The target is a UPF0033 domain-containing protein from Burkholderiales, possibly a single domain of it: MTRDSLPAQEPDAAVPAAGPVTAPAADLEIDATGLACPLPILRAKKALAQLVSGQVLKVTTTDRNAIRDFQAFSRQTGNALLLQEENAGQGVHYLRRR

The starting design is a 77-residue minibinder: QEYPVSPEEMEEIVEELDDEEEILDYGNYIIFYYNDDDDDDDDDDGIVLFYNRKDNRLKVYFGDDAEEVAREFLEQQ

Predicted starting complex, target first:
């Protein structure tokens, strides 16, 4: 199963001309590696509270559940999940503060 | 979301939550995590955690679901 069309709730990708969305610049980065879910979500929630609407948080994780957790978090809170990357035991999640 | 979480892992989660969150223990524990957004104009990003010590499962609720669960629990106290 491929993820070419991410299920992220982000239909307003800025420019369709480029096709795939490139990683946005982050206004804040947090390191949640080594933490078991739901700890990365808790850290992200606290970090998002420090941002204003439209700013972007980057979260790095190692727990495999984080991919689904951030999707559920985004869907239920309205913080947009702009992009998720997964590379050999690390996930990177980009969230835009609502 | 629901996770199998050992009691030792749960203690680590509690330590990570800081004094800013409301943490309650009722034998089977309940953790409230405030969202300080009172305005209807802003979508909340609140989170509520419920840990059941009988089966070592942690339930996590987000956003409006978390606010509703927290409100219902507090009204039953």

The target's site includes a nonpolar patch around Pro38, Leu39, Ile41, Leu42 and Phe73, along with the positively charged Arg43, Lys45, Lys46, Arg97 and Arg98. The binder meets it with its first helix and its first, fourth and fifth strands. Every structure and outcome here is a computed prediction, with no experimental measurement behind it.

What happens when D45E lengthens an acid on the binder's fourth strand? The swap is predicted to be tolerated, with no real gain. Asp45 forms a salt bridge with the target's Lys45, whereas Glu45 finds no steady partner, so that bridge seems dispensable here. The working design stays as it is.

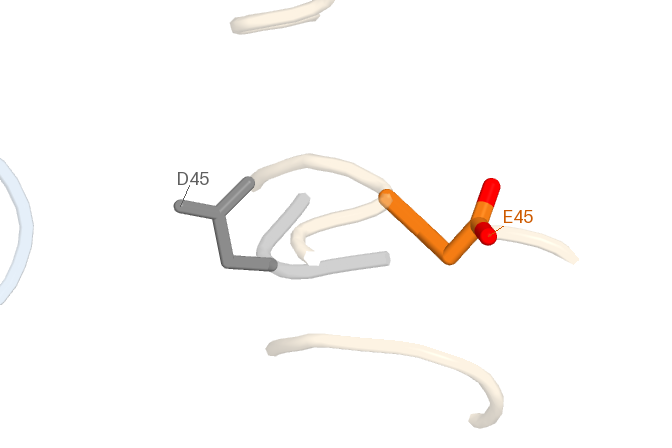
D45E with the old binder laid onto the new pose and no target residue near enough to draw; close-ups show old side chains in gray, new ones in orange and target residues in blue. Dashes in these pictures mark polar contacts in a single prediction; the text follows the consensus of the predictions, so the two can differ.

How do Y33W and F62E, on the third and fifth strands, fare together? They are predicted to be damaging and are dropped. Neither ring at binder position 33 makes steady target contact. Phe62, however, rests against the target's Ile41, Phe73 and Gln76, which Glu62 only grazes. Trading a ring for a charge on this largely greasy surface is the likelier cause, though the pairing leaves it unproven.

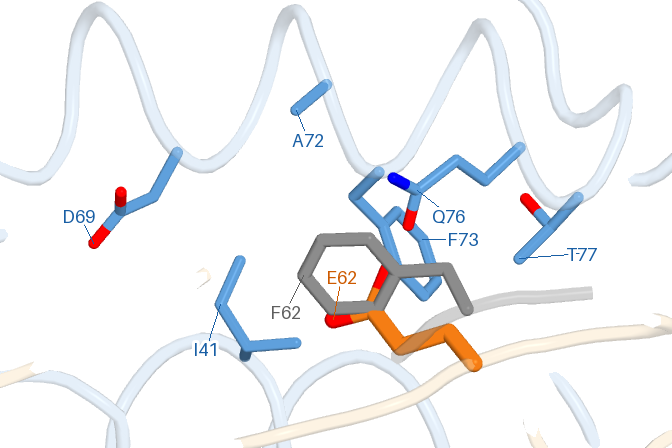
F62E beside the target's Ile41, Phe73, Gln76 and Thr77.

What does L49R do on the fourth strand? It is expected to reduce affinity sharply and is discarded. The binder's Leu49 has no steady target contact, yet with arginine the complex cannot be modelled confidently. A long, charged side chain may disrupt the packing beneath the interface.

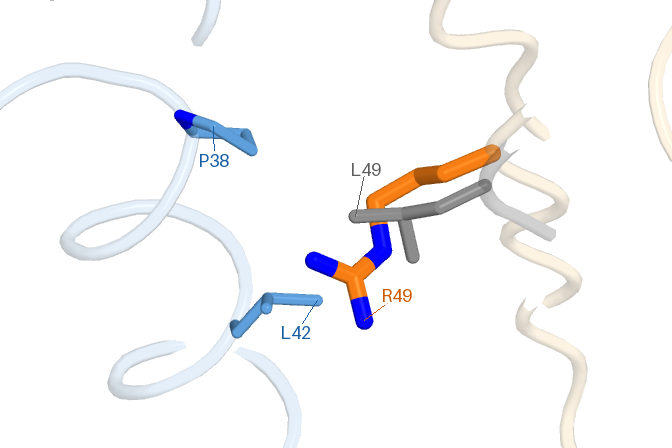
L49R near the target's Pro38 and Leu42.

Does L17I, in the loop after the first helix, make a difference? It is about level by the score and is not kept. Both isomers lie against the target's Leu42, apparently providing similar nonpolar cover.

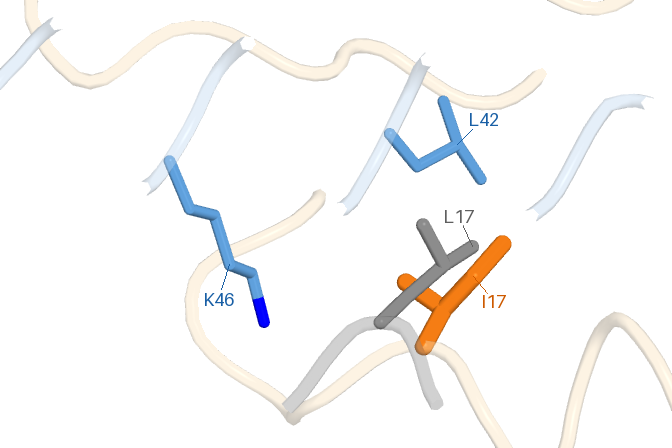
L17I with the target's Leu42 and Lys46.

What of D41S in a loop, paired with V60I on the fifth strand? The pair is predicted to be tolerated, but is not adopted. Binder position 41 shifts from brushing the target's Arg98 to brushing Arg97. Ile60 sits on the target's Pro38 as valine does, while the binder's Tyr3 loses touch with that proline.

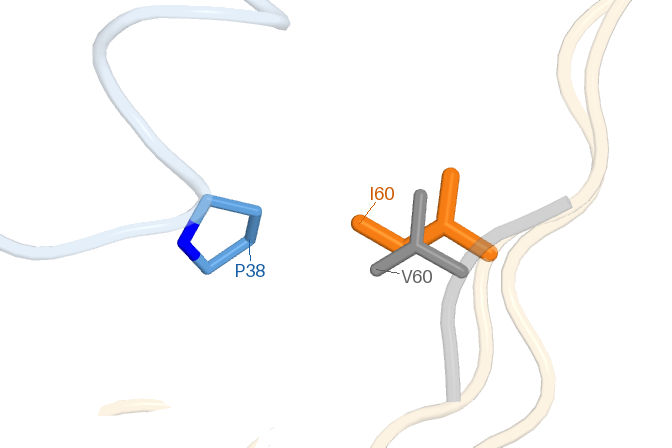
V60I beside the target's Pro38.

How does the charge reversal E16R, in the first helix, turn out? Little change in affinity is expected, and Glu16 stays. Arginine keeps the contact with the target's Leu39, but loses a backbone hydrogen bond with Lys46 and replaces the salt bridge to Arg43 with like charges side by side. Elsewhere the binder's Phe62 gains Thr77 and its Ile13 loses Pro38. The contacts do not explain why this costs so little.

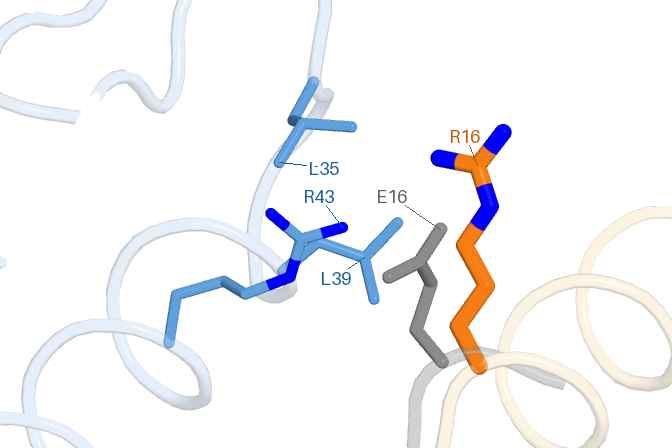
E16R with the target's Leu35, Leu39 and Arg43.

What follows from I47V and G63A, on the fourth and fifth strands? This round is superior by the score, and both swaps enter the working design. Val47 only skims the target's Leu42 and Lys45, where isoleucine packs, and Ala63 loses glycine's faint contact with Gln76 and Thr77. Meanwhile the binder's Phe62 gains Lys45 and Thr77. The ring may settle more fully, but neither swap can be credited alone.

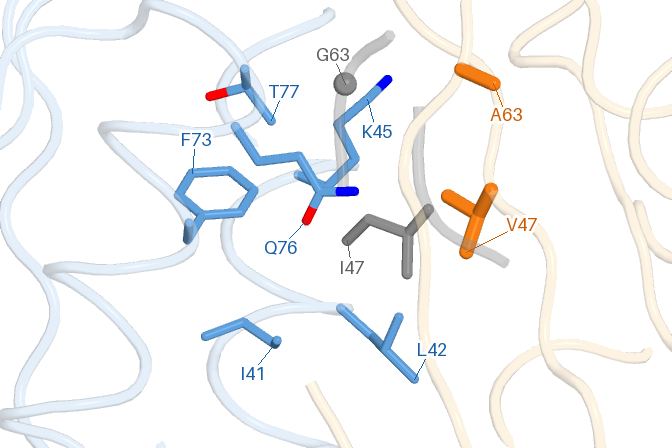
I47V and G63A among the target's Ile41, Leu42, Lys45, Phe73, Gln76 and Thr77.

What comes of D36Y on the third strand? It is predicted to be neutral and is left out. Asp36 has no steady partner, while tyrosine lies across the target's Lys45, Lys46 and Ala49. The added packing may be offset by losing a negative charge near two lysines.

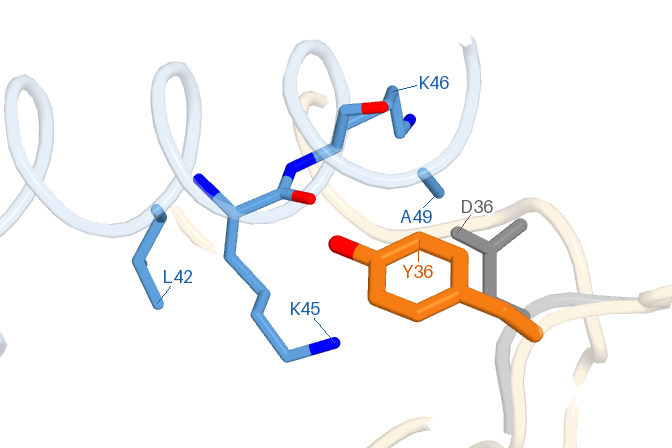
D36Y with the target's Leu42, Lys45, Lys46 and Ala49.

How does Q1V fare at the binder's N-terminus? It is inferior by the score, so glutamine remains. Gln1 leans on the target's Ala72, whereas valine makes only glancing contact with Asp69, Ala72 and Gln76. The short, branched side chain probably lacks reach.

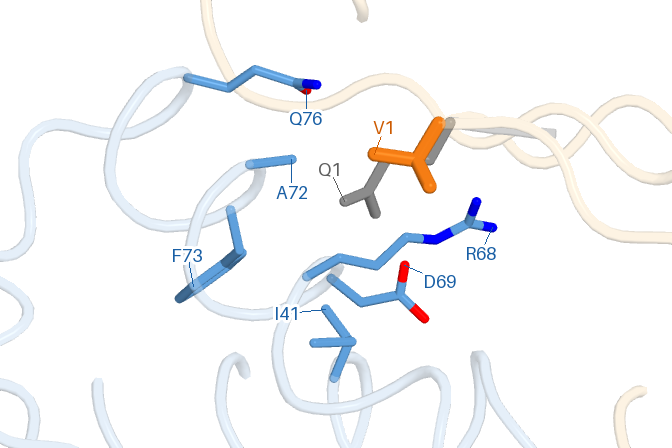
Q1V near the target's Asp69, Ala72 and Gln76.

And Q1M, combined with D65E in a loop? These are predicted to be tolerated, and the working design is unchanged. Met1 packs against the target's Asp69 and Ala72, while Glu65 just reaches Gln76, where aspartate has no steady contact. Taken with valine, this suggests that length matters more than polarity at position 1.

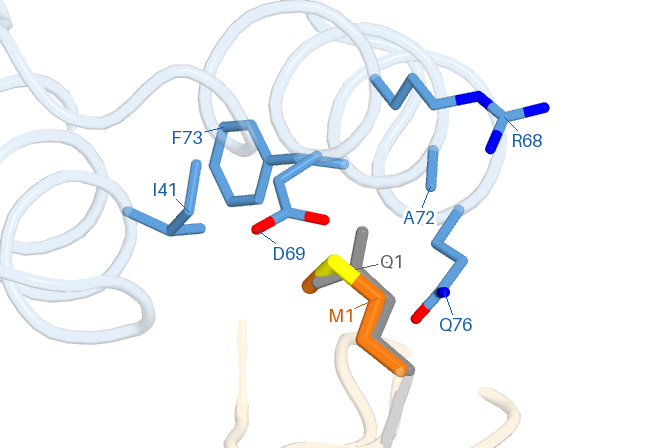
Q1M near the target's Asp69, Ala72 and Gln76.

What does an aromatic ring do in L49Y? It is predicted to be severely damaging and is rejected. The binder's Leu49 now lightly touches the target's Leu42, but tyrosine, like arginine, leaves no reliable pose. Both are bigger and more polar than leucine, which suggests a tight, nonpolar space.

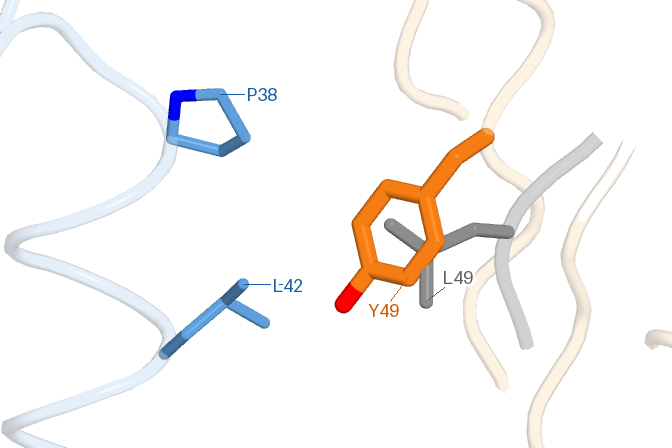
L49Y near the target's Pro38 and Leu42.

What about two methionines, I13M in the first helix and V60M on the fifth strand? They are expected to reduce affinity and are not kept. Met13 holds the target's Pro38 but loses Leu39, while Met60 adds Ile41 to Pro38. The binder's Val47 and Leu49 gain Leu42 and Pro38 respectively, but Phe62 loses Lys45. Flexible chains may fit this patch less well than compact ones, though the blame cannot be divided.

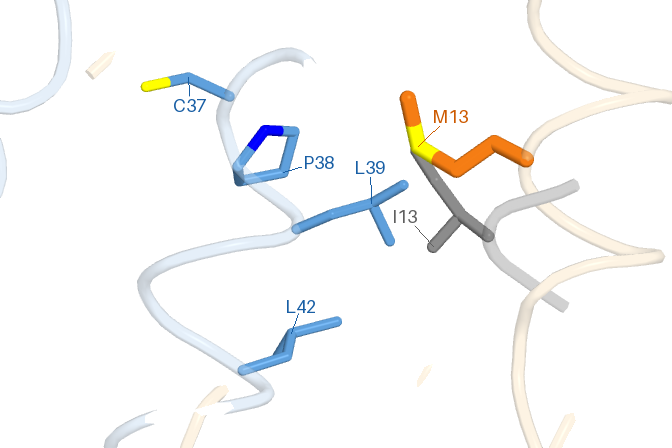
I13M with the target's Cys37, Pro38, Leu39 and Leu42.

Where do D44S and Y61N, on the fourth and fifth strands, lead? They are predicted to be advantageous, and both are carried forward. Asp44 grazes the target's Lys45, Ala49, Arg97 and Arg98, and serine only Arg98. Binder position 61 brushes Gln76 before and after. Such faint contacts do not account for the gain.

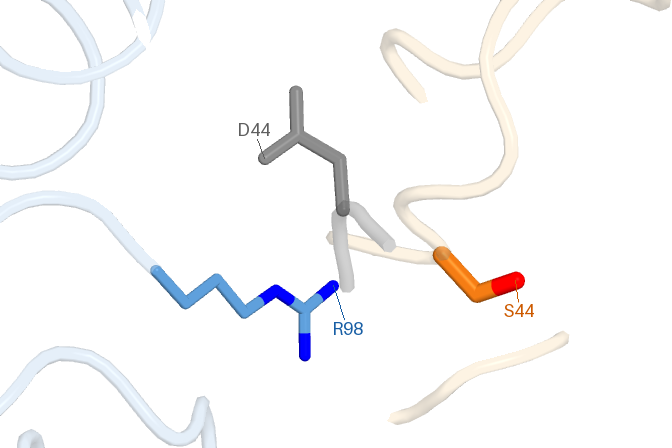
D44S near the target's Arg98, with the old binder laid onto the new pose.

What does D43Y do on the fourth strand? It is expected to enhance affinity and joins the working design. Asp43 by now hardly meets the target's Arg98, whereas tyrosine packs against Ala49, Arg97 and Arg98. A flat ring suits arginine's long stem and planar tip, and may anchor this edge. The binder's Asp38 also gains a salt bridge to Arg97, Asp41 a hydrogen bond to the Ser53 backbone, and Asp45 contact with Lys45.

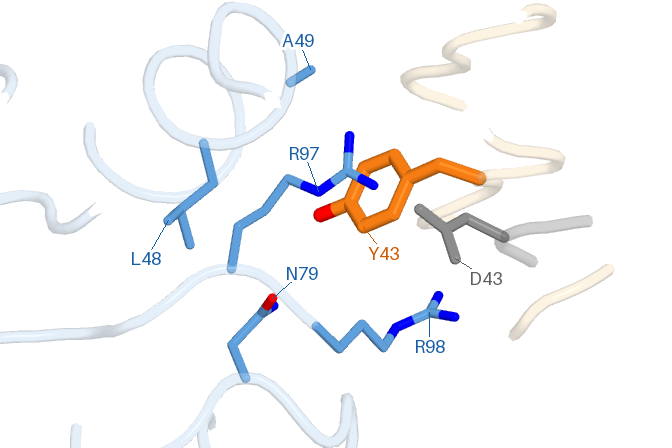
D43Y among the target's Leu48, Ala49, Asn79, Arg97 and Arg98.

How does N61L compare on the fifth strand? It is inferior by the score, and Asn61 stays. Both side chains merely skim the target's Gln76, so the contacts offer no explanation. This position may prefer a small polar residue.

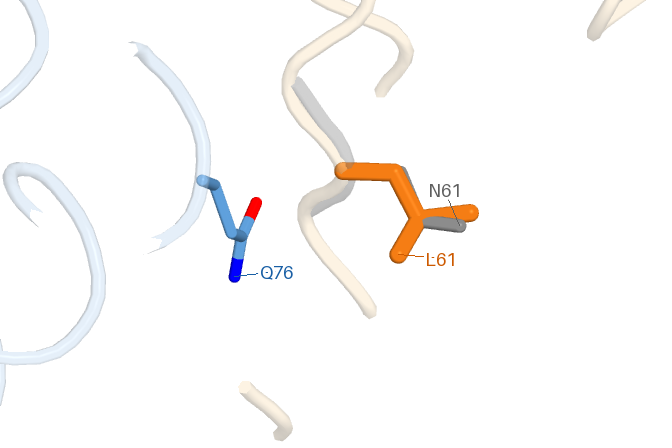
N61L beside the target's Gln76.

What results when V47A shrinks one strand residue and V60Y enlarges another? The combination is predicted to be damaging and is set aside. The two positions still meet the target's Lys45 and Pro38 respectively, and the binder's Tyr3 gains Asn65. However, its Gln1 loses a hydrogen bond to the Asp69 backbone, and its Asp41 loses both the Ser53 bond and a salt bridge to Arg97. Either swap could be shifting the binder enough to loosen its edges.

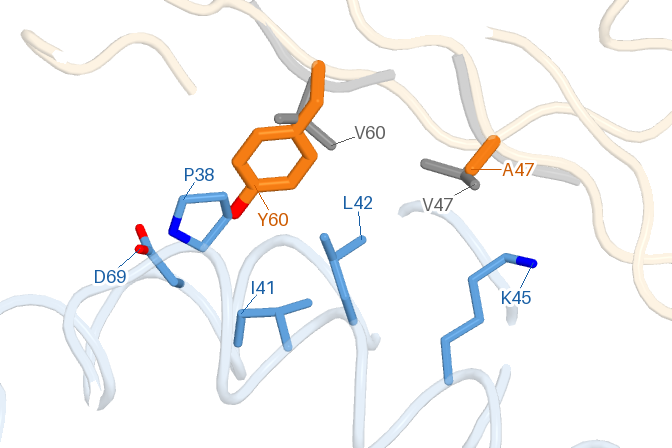
V47A and V60Y with the target's Pro38, Ile41, Leu42, Lys45 and Asp69.

What does D45E do in the present working design? It is expected to enhance affinity and is kept. Glutamate retains aspartate's packing and backbone hydrogen bond with the target's Lys45, and adds contact with Thr77 and a salt bridge to Arg98. The same swap was neutral earlier, so the intervening changes have probably positioned the strand where the extra length is useful.

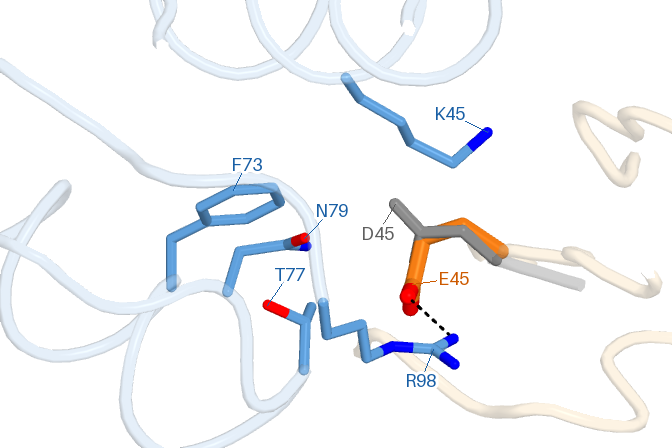
D45E with the target's Lys45, Phe73, Thr77, Asn79 and Arg98.

The best design carries D43Y, D44S, D45E, I47V, Y61N and G63A. It is far superior to the start by the score, and its interface is predicted with confidence: QEYPVSPEEMEEIVEELDDEEEILDYGNYIIFYYNDDDDDDDYSEGVVLFYNRKDNRLKVNFADDAEEVAREFLEQQ

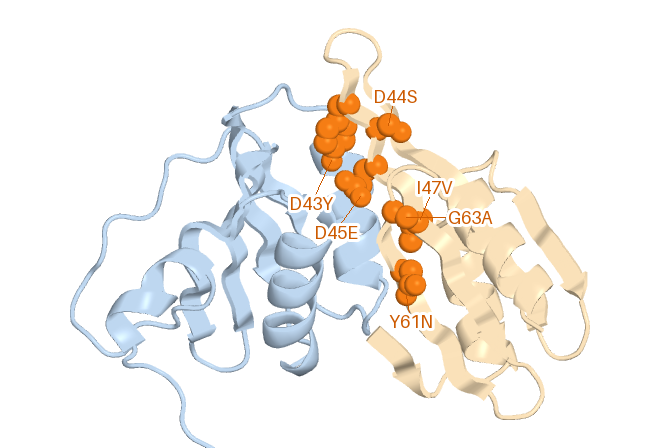
The final complex, with the target pale blue, the binder pale orange and side chains that differ from the start as orange spheres.

What, then, does this target want? The predictions favor a nonpolar center, with the binder's Ile13, Leu58 and Val60 around the target's Pro38, Leu49 close by, and the Phe62 ring against Ile41, Lys45, Phe73, Gln76 and Thr77. On one side, the binder's Tyr3 and a long side chain at position 1 hold Asp69 and Ala72. On the other, the predictions favor a tyrosine at 43 against Arg97 and Arg98, hydrogen-bonded to Asn79, with a glutamate at 45 reaching Arg98. The binder's Asp36, Asp38, Asp41 and Asp64 add salt bridges, though not every acid proves necessary.

The predictions argue against large or charged replacements for Leu49, valine at position 1 and leucine at 61. Less certainly, because these swaps come in pairs, they also disfavor a charge at 62, methionine at 13, alanine at 47 and anything bulkier than isoleucine at 60.